The binder, a nanobody, covered a largely helical surface of a DUF2551 domain-containing protein from Methanohalobium. That surface brings together an acidic loop, the helix that follows it, a nearby lysine and tyrosine, and a lysine-rich helix with exposed hydrophobic residues that runs into the C-terminal tail.

Target sequence: MDSLQLKIKHRLQKFIEKDEDGVRSNILCVFLNKNKLTIDDLYSIITTKYNISRNSVASMVGYIQSKLGIIQSYKKDYKSPTVYYLKDKYAFIIKMVLKQKFTVS

Starting nanobody: QVQLQESGGGLVQAGGSLRLSCAASGTNSGFYAFGWYRQAPGKQREWVAGIFGGDFIIYADFVKGRFTISRDNAKNTVFLQMNSLKPEDTAVYYCNRGKRTKSGKTNPWGKGTQVTVSS

Predicted complex (target, then binder):
Amino acid sequence: MDSLQLKIKHRLQKFIEKDEDGVRSNILCVFLNKNKLTIDDLYSIITTKYNISRNSVASMVGYIQSKLGIIQSYKKDYKSPTVYYLKDKYAFIIKMVLKQKFTVS
Amino acid sequence: QVQLQESGGGLVQAGGSLRLSCAASGTNSGFYAFGWYRQAPGKQREWVAGIFGGDFIIYADFVKGRFTISRDNAKNTVFLQMNSLKPEDTAVYYCNRGKRTKSGKTNPWGKGTQVTVSS
């Protein structure tokens, strides 16, 4: 694991440490299962289990992109929604960190 | 806190199959990650499989495709289909939710369900 990947692992660990309601973990899981998502796609999935606003979901995705650096985005044009997708090389790190939720202590 | 009731264990011959069930009850707005665990006599409890709310599934390496975790969200039930059972799989099997935080306390364990695999 290179030095950037270690930094991203530490960021992910801290991100998950404050995941008391499970929203953060669920968002990461959706990115692991889906190739490409808009905020509306993610919102529709997350609201099946959580009473959470679209703005909160959007803010979380922005944080994941800007502070964790594990997803990318693009727009086809100004009128099209932003599409987000996981950088493939970080999938194994996300899985590793999520497994920590099942540690027996 | 989530109350958990495991069922479906029993005595089975090596190579056989069992389907375990875990009924969850109680209120928990963040309740979406579940794991199966097992504890053989004289050994520490070990994780077997986990499922997250987005149907993302992770298995322990020793499972090697023999077990399948699934869930029925409408009935708040998690399952473990165990195939190609070996005597080494003999243990009490428990379900539990995943930790909310790394330093958080584990939800109280249920009674578990005994699985005994004879040679």

Residues are numbered sequentially along each chain, not by an antibody scheme. All structures were predicted and all effects came from comparing modelled interfaces, so nothing was measured. Each mutant was made from, and judged against, the current lead, which at first was the starting nanobody.

## F56W/K102E

In CDR2, F56 lay against the target's C29, L32, N33 and K95, while K102 in CDR3 touched target E17. With both mutated, predicted affinity hardly moved, and neither change was kept. W56 traded target N33 for L98, and E102 put a negative charge beside E17. The site at 56 appeared to have room for a larger ring, although opposing effects may have cancelled.

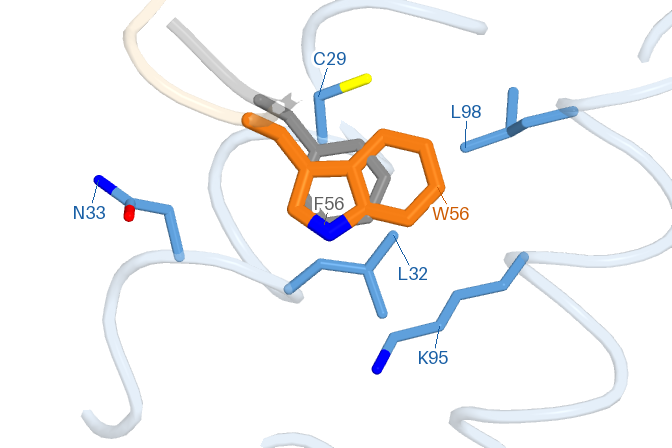
F56W with target C29, L32, N33, K95 and L98; the old side chain is gray, the new one orange and the target residues blue. In every panel, a dashed line is a polar contact in that particular model; some don't hold up in repeat predictions, and the text doesn't count them.

## G53Q/Y59W

The backbone of G53 in CDR2 hydrogen-bonded to target K49, whereas Y59 had no lasting contact. The mutant ranked level with the current lead and was set aside. Q53 rested on target K49 and Y50 and hydrogen-bonded to the latter, and W59 only grazed target K99. The added contacts brought no evident benefit.

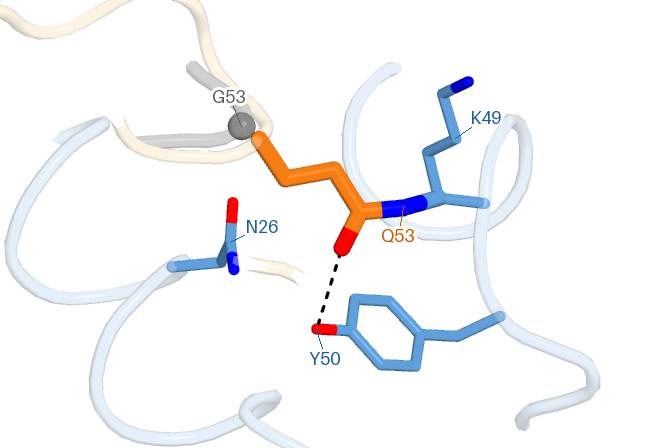
G53Q beside target N26, K49 and Y50.

## T106F

T106 in CDR3 made no consistent contact with the target. Phenylalanine there left the design about as likely to bind, by the model, and the current lead stood. The ring reached target F102, T103 and V104, but the binder's R100 lost a backbone hydrogen bond to target K101, possibly offsetting the gain.

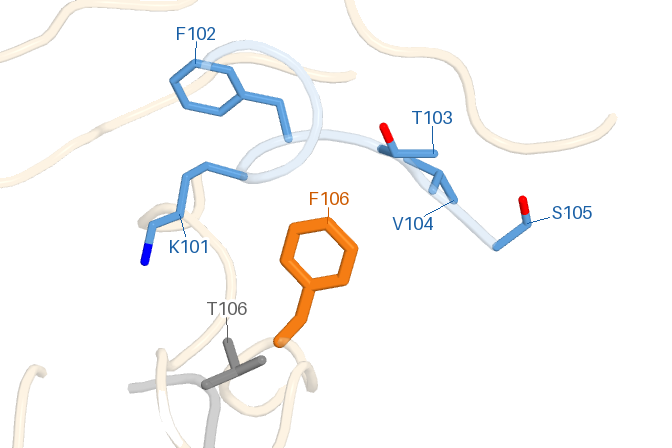
T106F with target residues K101 through S105.

## I58Y

I58 in CDR2 leaned on target K99. With tyrosine in its place, predicted affinity fell, so isoleucine stayed. Y58 touched target K95 and K99 and hydrogen-bonded to the K95 backbone, while the binder's R100 lost its bond to target K101. The bulkier ring may have shifted how the binder sat on this helix.

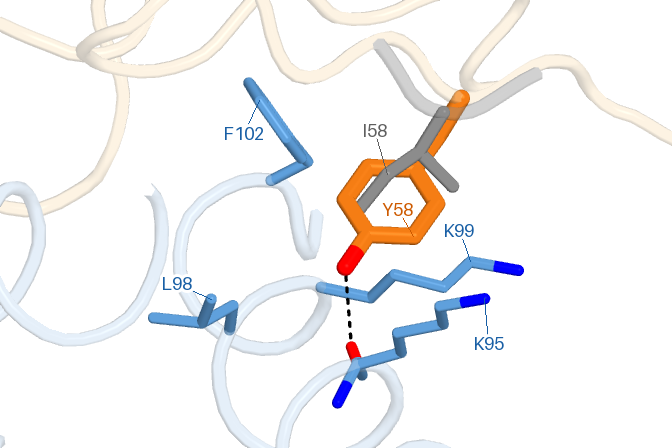
I58Y against target K95, L98, K99 and F102.

## I51A

I51, at the start of CDR2, only brushed target F102. Trimming it to alanine made little difference to the ranking and was not carried forward. A51 remained peripheral. Elsewhere, hydrogen bonds to target K49 and N33 gave way to contacts with target D19, K101 and T103, apparently an even exchange.

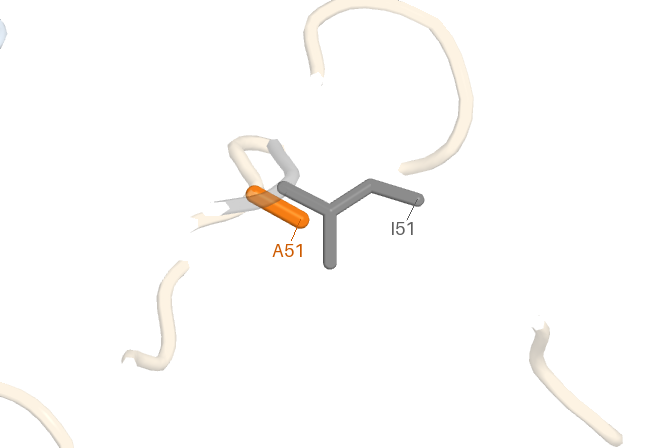
I51A, with no target residue near enough to be drawn.

## G54S

G54 in CDR2 hydrogen-bonded through its backbone to target N33. The serine mutant was predicted to bind more tightly and became the current lead. The backbone of S54 bonded to both N26 and N33 of the target, although neighbouring G53 lost its bond to target K49. Serine is less flexible than glycine and may have steadied the turn against these asparagines.

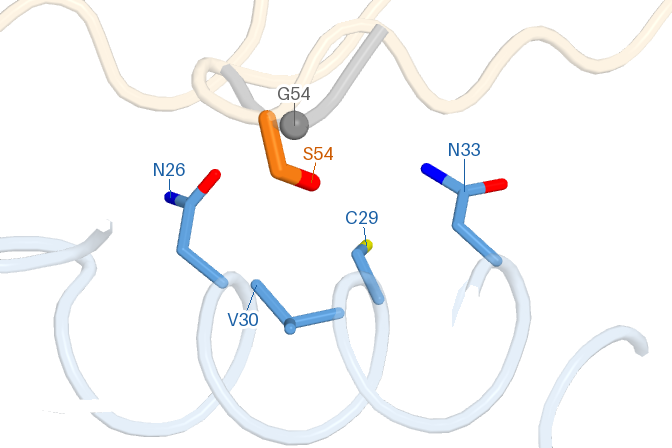
G54S facing target N26, C29, V30 and N33.

## R100S

R100 in CDR3 lay along target E20 and hydrogen-bonded to its backbone, while its own backbone bonded to target K101. Serine left predicted affinity essentially unchanged and was not adopted. S100 kept only a faint contact with E20, which suggests that the arginine's interactions contributed little on balance.

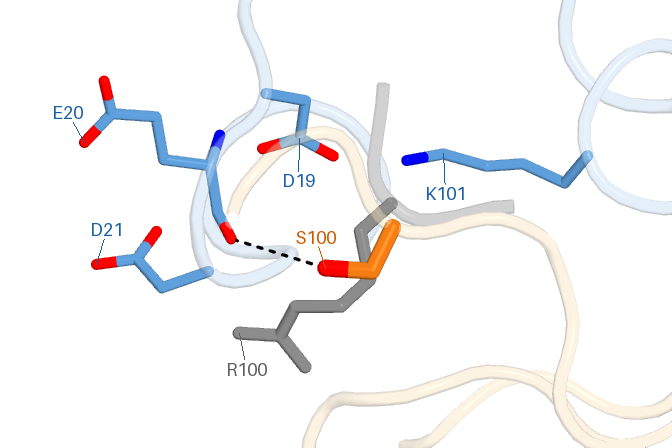
R100S near target D19, E20, D21 and K101.

## K99E

The binder's K99, in CDR3, made hydrogen bonds to target K101, T103 and S105. After its charge was reversed, the design ranked about the same, and lysine was retained. E99 formed a salt bridge with target K101 and touched target E20 and G22, while the next residues of CDR3 lost contacts with target E17 and E20. The loop seemed to have comparable alternative arrangements.

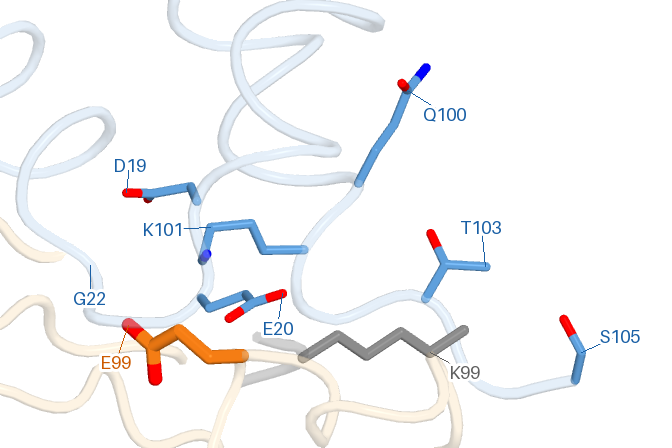
K99E among target D19, E20, G22, Q100, K101, T103 and S105.

## G98W

G98 in CDR3 sat at the edge of contact with target K101 and F102. Tryptophan made the design less likely to bind, by the model, and was dropped. The indole reached target I16, S25 and K101, but the binder's K99 lost hydrogen bonds to target K101 and T103, and framework Y37 left target V104. Its bulk probably disturbed the grip on the tail.

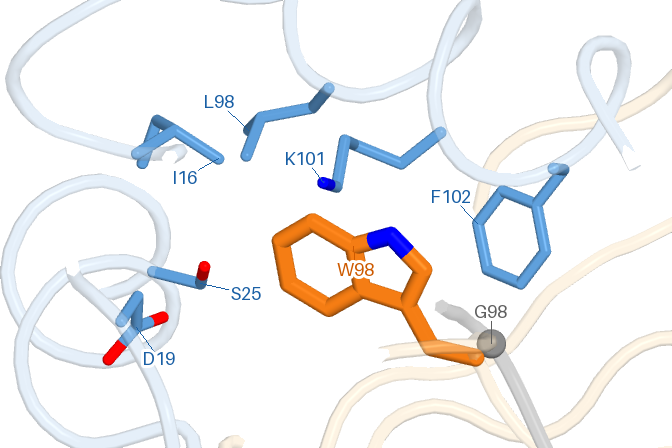
G98W with target I16, D19, S25, L98, K101 and F102.

## S29A/F34G/F56T

In CDR1, S29 lightly touched target K49 and F34 lightly touched target F102; in CDR2, F56 covered target C29, L32, N33 and K95. The triple mutant ranked far lower and was discarded. The model could not place it reliably, so no new contacts could be read. Losing the ring at 56 could have uncovered a hydrophobic patch, and glycine at 34 could have loosened the nanobody's core, but the effects were not separated.

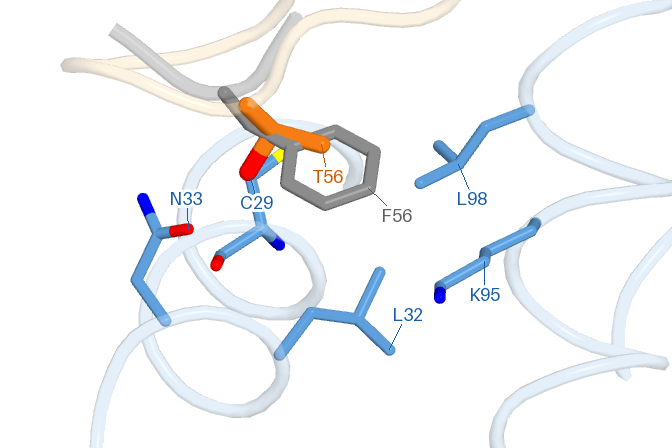
F56T, laid onto the earlier design's pose, with target C29, L32, N33, K95 and L98.

## G53I/F56Y

In the current lead, the G53 backbone bonded to target N26, and F56 still covered target C29, L32, N33 and K95. Predicted affinity rose, and both mutations were carried forward. I53 kept the backbone bond and added side-chain contact with target N26, K49 and Y50, while Y56 had the same partners as the phenylalanine. The new packing at 53 was a plausible cause, though this pair alone could not establish it.

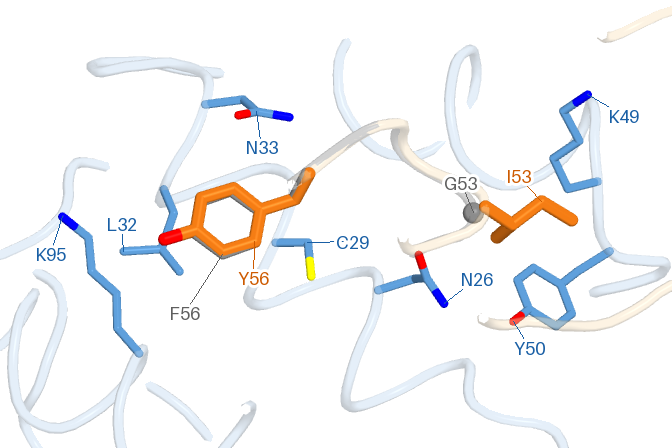
G53I and F56Y with target N26, C29, L32, N33, K49, Y50 and K95.

## D55V

D55 in CDR2 had only a glancing contact with target N33. The valine mutant was predicted to bind more weakly, so aspartate remained. V55 was just as marginal, and the contacts did not explain the loss. Aspartate may support the CDR2 turn, where a branched hydrophobic residue often fits poorly.

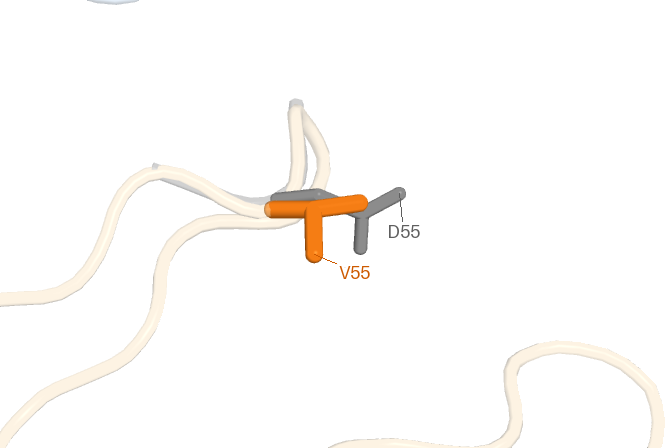
D55V, with no target residue close enough to show.

## F34A/I53S/G98R

F34 skimmed target F102, I53 rested on target N26, K49 and Y50, and G98 lay just within reach of target K101 and F102. Together the mutations left the ranking about where it was, and none was kept. S53 hydrogen-bonded to N26 but gave up the isoleucine's packing. R98 bonded to the backbone of target K101, and the binder's D61 gained a salt bridge with target K99. Gains and losses may have balanced.

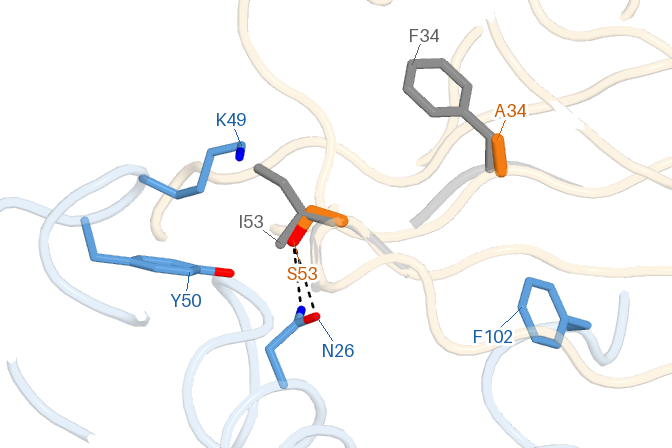
I53S and F34A with target N26, K49, Y50 and F102.

## I51R/S54R/Y56R

Within CDR2, I51 was in slight contact with target F102, S54 hydrogen-bonded to target N26, and Y56 lay across target C29, L32, N33 and K95. With arginine at all three, predicted affinity fell steeply and the mutant was abandoned. No dependable binding arrangement emerged. Long, positive side chains probably suited neither the hydrophobic patch nor the lysines around it, though no single mutation could be blamed.

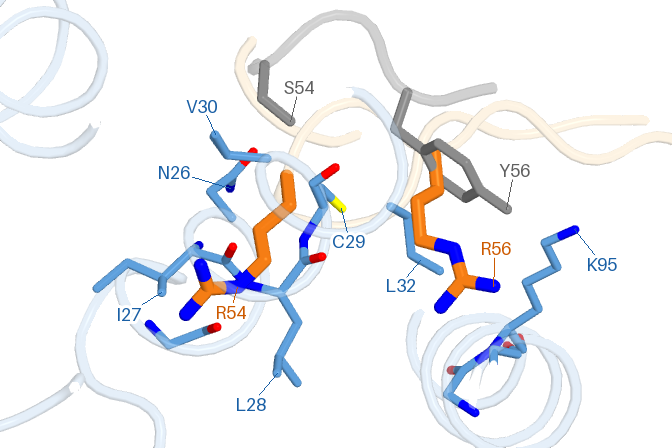
Y56R and S54R, laid onto the earlier design's pose, with target R24, N26, I27, L28, C29, V30, L32, A91, I94 and K95.

## F52Y/S54G/Y56N

F52 in CDR2 nestled among target N26, C29, L98, K101 and F102, with S54 bonded to N26 and Y56 covering the patch around target L32. This mutant was far less likely to bind, by the model, and went no further. Y52 kept most of the ring's contacts and bonded to the L98 backbone. However, G54 lost the bonds to N26, and N56, though it bonded to N26, kept only C29 of the tyrosine's partners. The losses at 54 and 56 seemed the likelier cause.

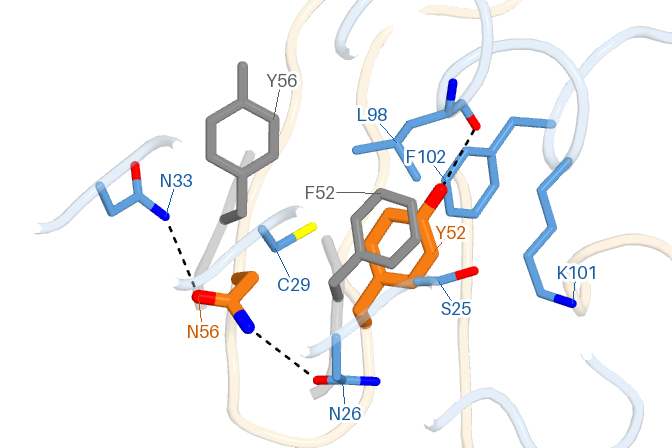
F52Y and Y56N with target S25, N26, C29, N33, L98, K101 and F102.

## I53S

I53, which contacted target N26, K49 and Y50, was this time changed to serine alone. The mutant ranked lower, and isoleucine was kept. S53 hydrogen-bonded to N26 and Y50, which apparently did not make up for the lost nonpolar contact. This also suggested that F34A, G98R or both had compensated for the serine earlier.

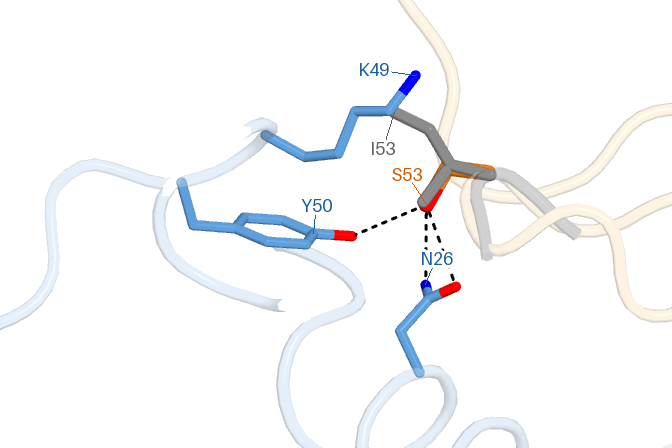
I53S beside target N26, K49 and Y50.

## Y32A

Y32 in CDR1 lay against target D21, G22 and K101. Cutting it back to alanine raised predicted affinity, and this mutant became the current lead. A32 still touched G22, and its backbone now hydrogen-bonded to target N26, while the backbone of the binder's F31 bonded to target Y50. Removing the ring may have let the CDR1 main chain settle closer.

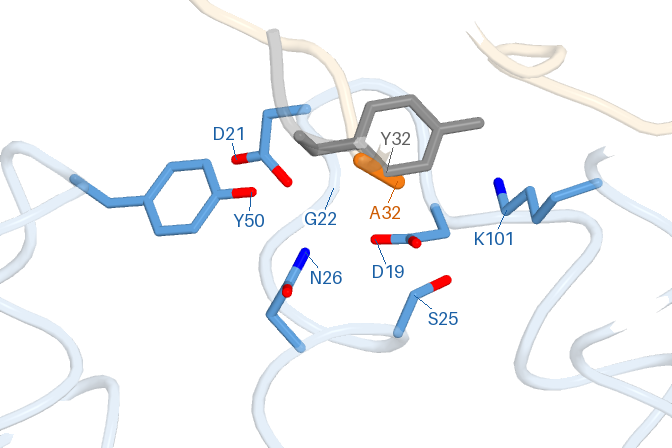
Y32A with target D19, D21, G22, S25, N26, Y50 and K101.

## I58L

I58 still rested on target K99. The leucine mutant was predicted to bind about as tightly and did not replace the current lead. L58 touched target L98 as well as K99. Taken with the tyrosine result, this suggested that a medium-sized aliphatic side chain suits the position.

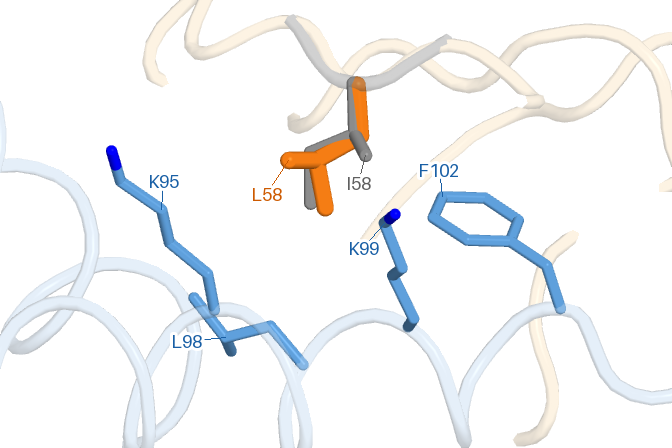
I58L against target K95, L98, K99 and F102.

## G30N/F52Y/T106F

G30 in CDR1 grazed target E20 and D21, and T106 grazed target T103 and S105, while F52 sat among target S25, N26, C29, L98, K101 and F102. The mutant ranked higher, and all three mutations were kept. Y52 preserved the ring's contacts and added a hydrogen bond to the L98 backbone, F106 lay on target F102 and V104, and N30 had no stable partner. Either aromatic could have helped, but T106F alone had been neutral in an earlier background, and neither F52Y nor G30N was tested singly.

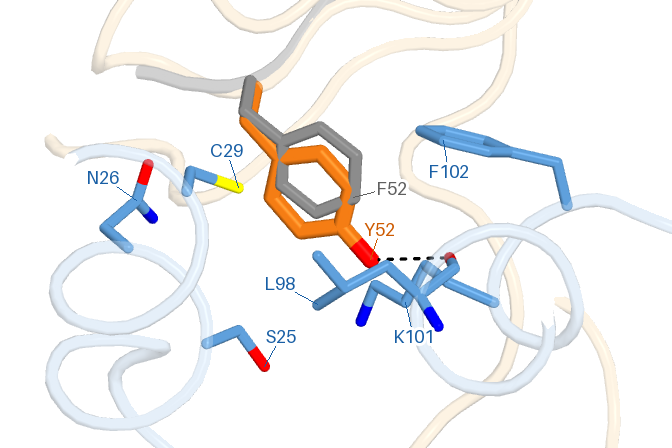
F52Y among target S25, N26, C29, L98, K101 and F102.

## The resulting design and what the target favors

The best design carried G30N/Y32A/F52Y/G53I/G54S/F56Y/T106F. It ranked far higher than the starting nanobody, and its interface was predicted with confidence.

Final nanobody: QVQLQESGGGLVQAGGSLRLSCAASGTNSNFAAFGWYRQAPGKQREWVAGIYISDYIIYADFVKGRFTISRDNAKNTVFLQMNSLKPEDTAVYYCNRGKRTKSGKFNPWGKGTQVTVSS

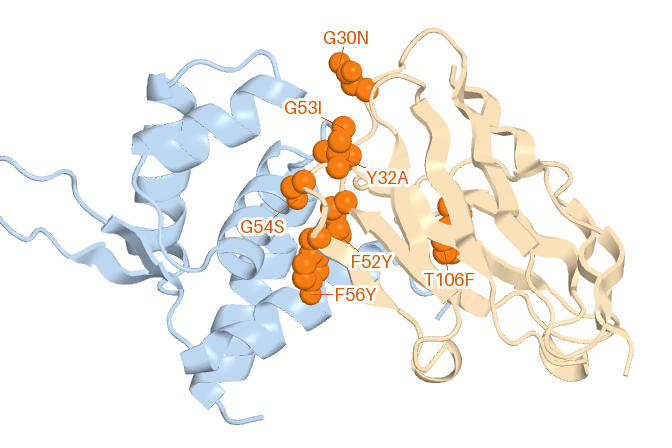
The final complex, with the target pale blue, the binder pale orange and side chains that differ from the start as orange spheres.

The predictions favored an interface centred on CDR2. An aromatic ring at binder position 52 bridged the target's two helices at C29, L98 and F102, with tyrosine also able to bond to the backbone. Another ring at 56 covered target C29 and L32, where phenylalanine, tyrosine and tryptophan all appeared to fit. Around these, the model preferred isoleucine to serine at 53, serine to glycine at 54, and isoleucine or leucine at 58. In CDR1 it favored a small residue at 32, whose backbone reached target N26.

Framework Y37 and W47, never varied, joined F106 in surrounding target F102, and the binder's K99 hydrogen-bonded to target K101 and T103. The charge changes tried in CDR3 had little net effect.

The predictions argued against large aromatics at binder positions 58 and 98, and against valine in place of D55. Every mutant that ranked far lower had lost the ring at 56. Each also carried other mutations, but the pattern favors keeping that ring and avoiding a cluster of positive charge in CDR2.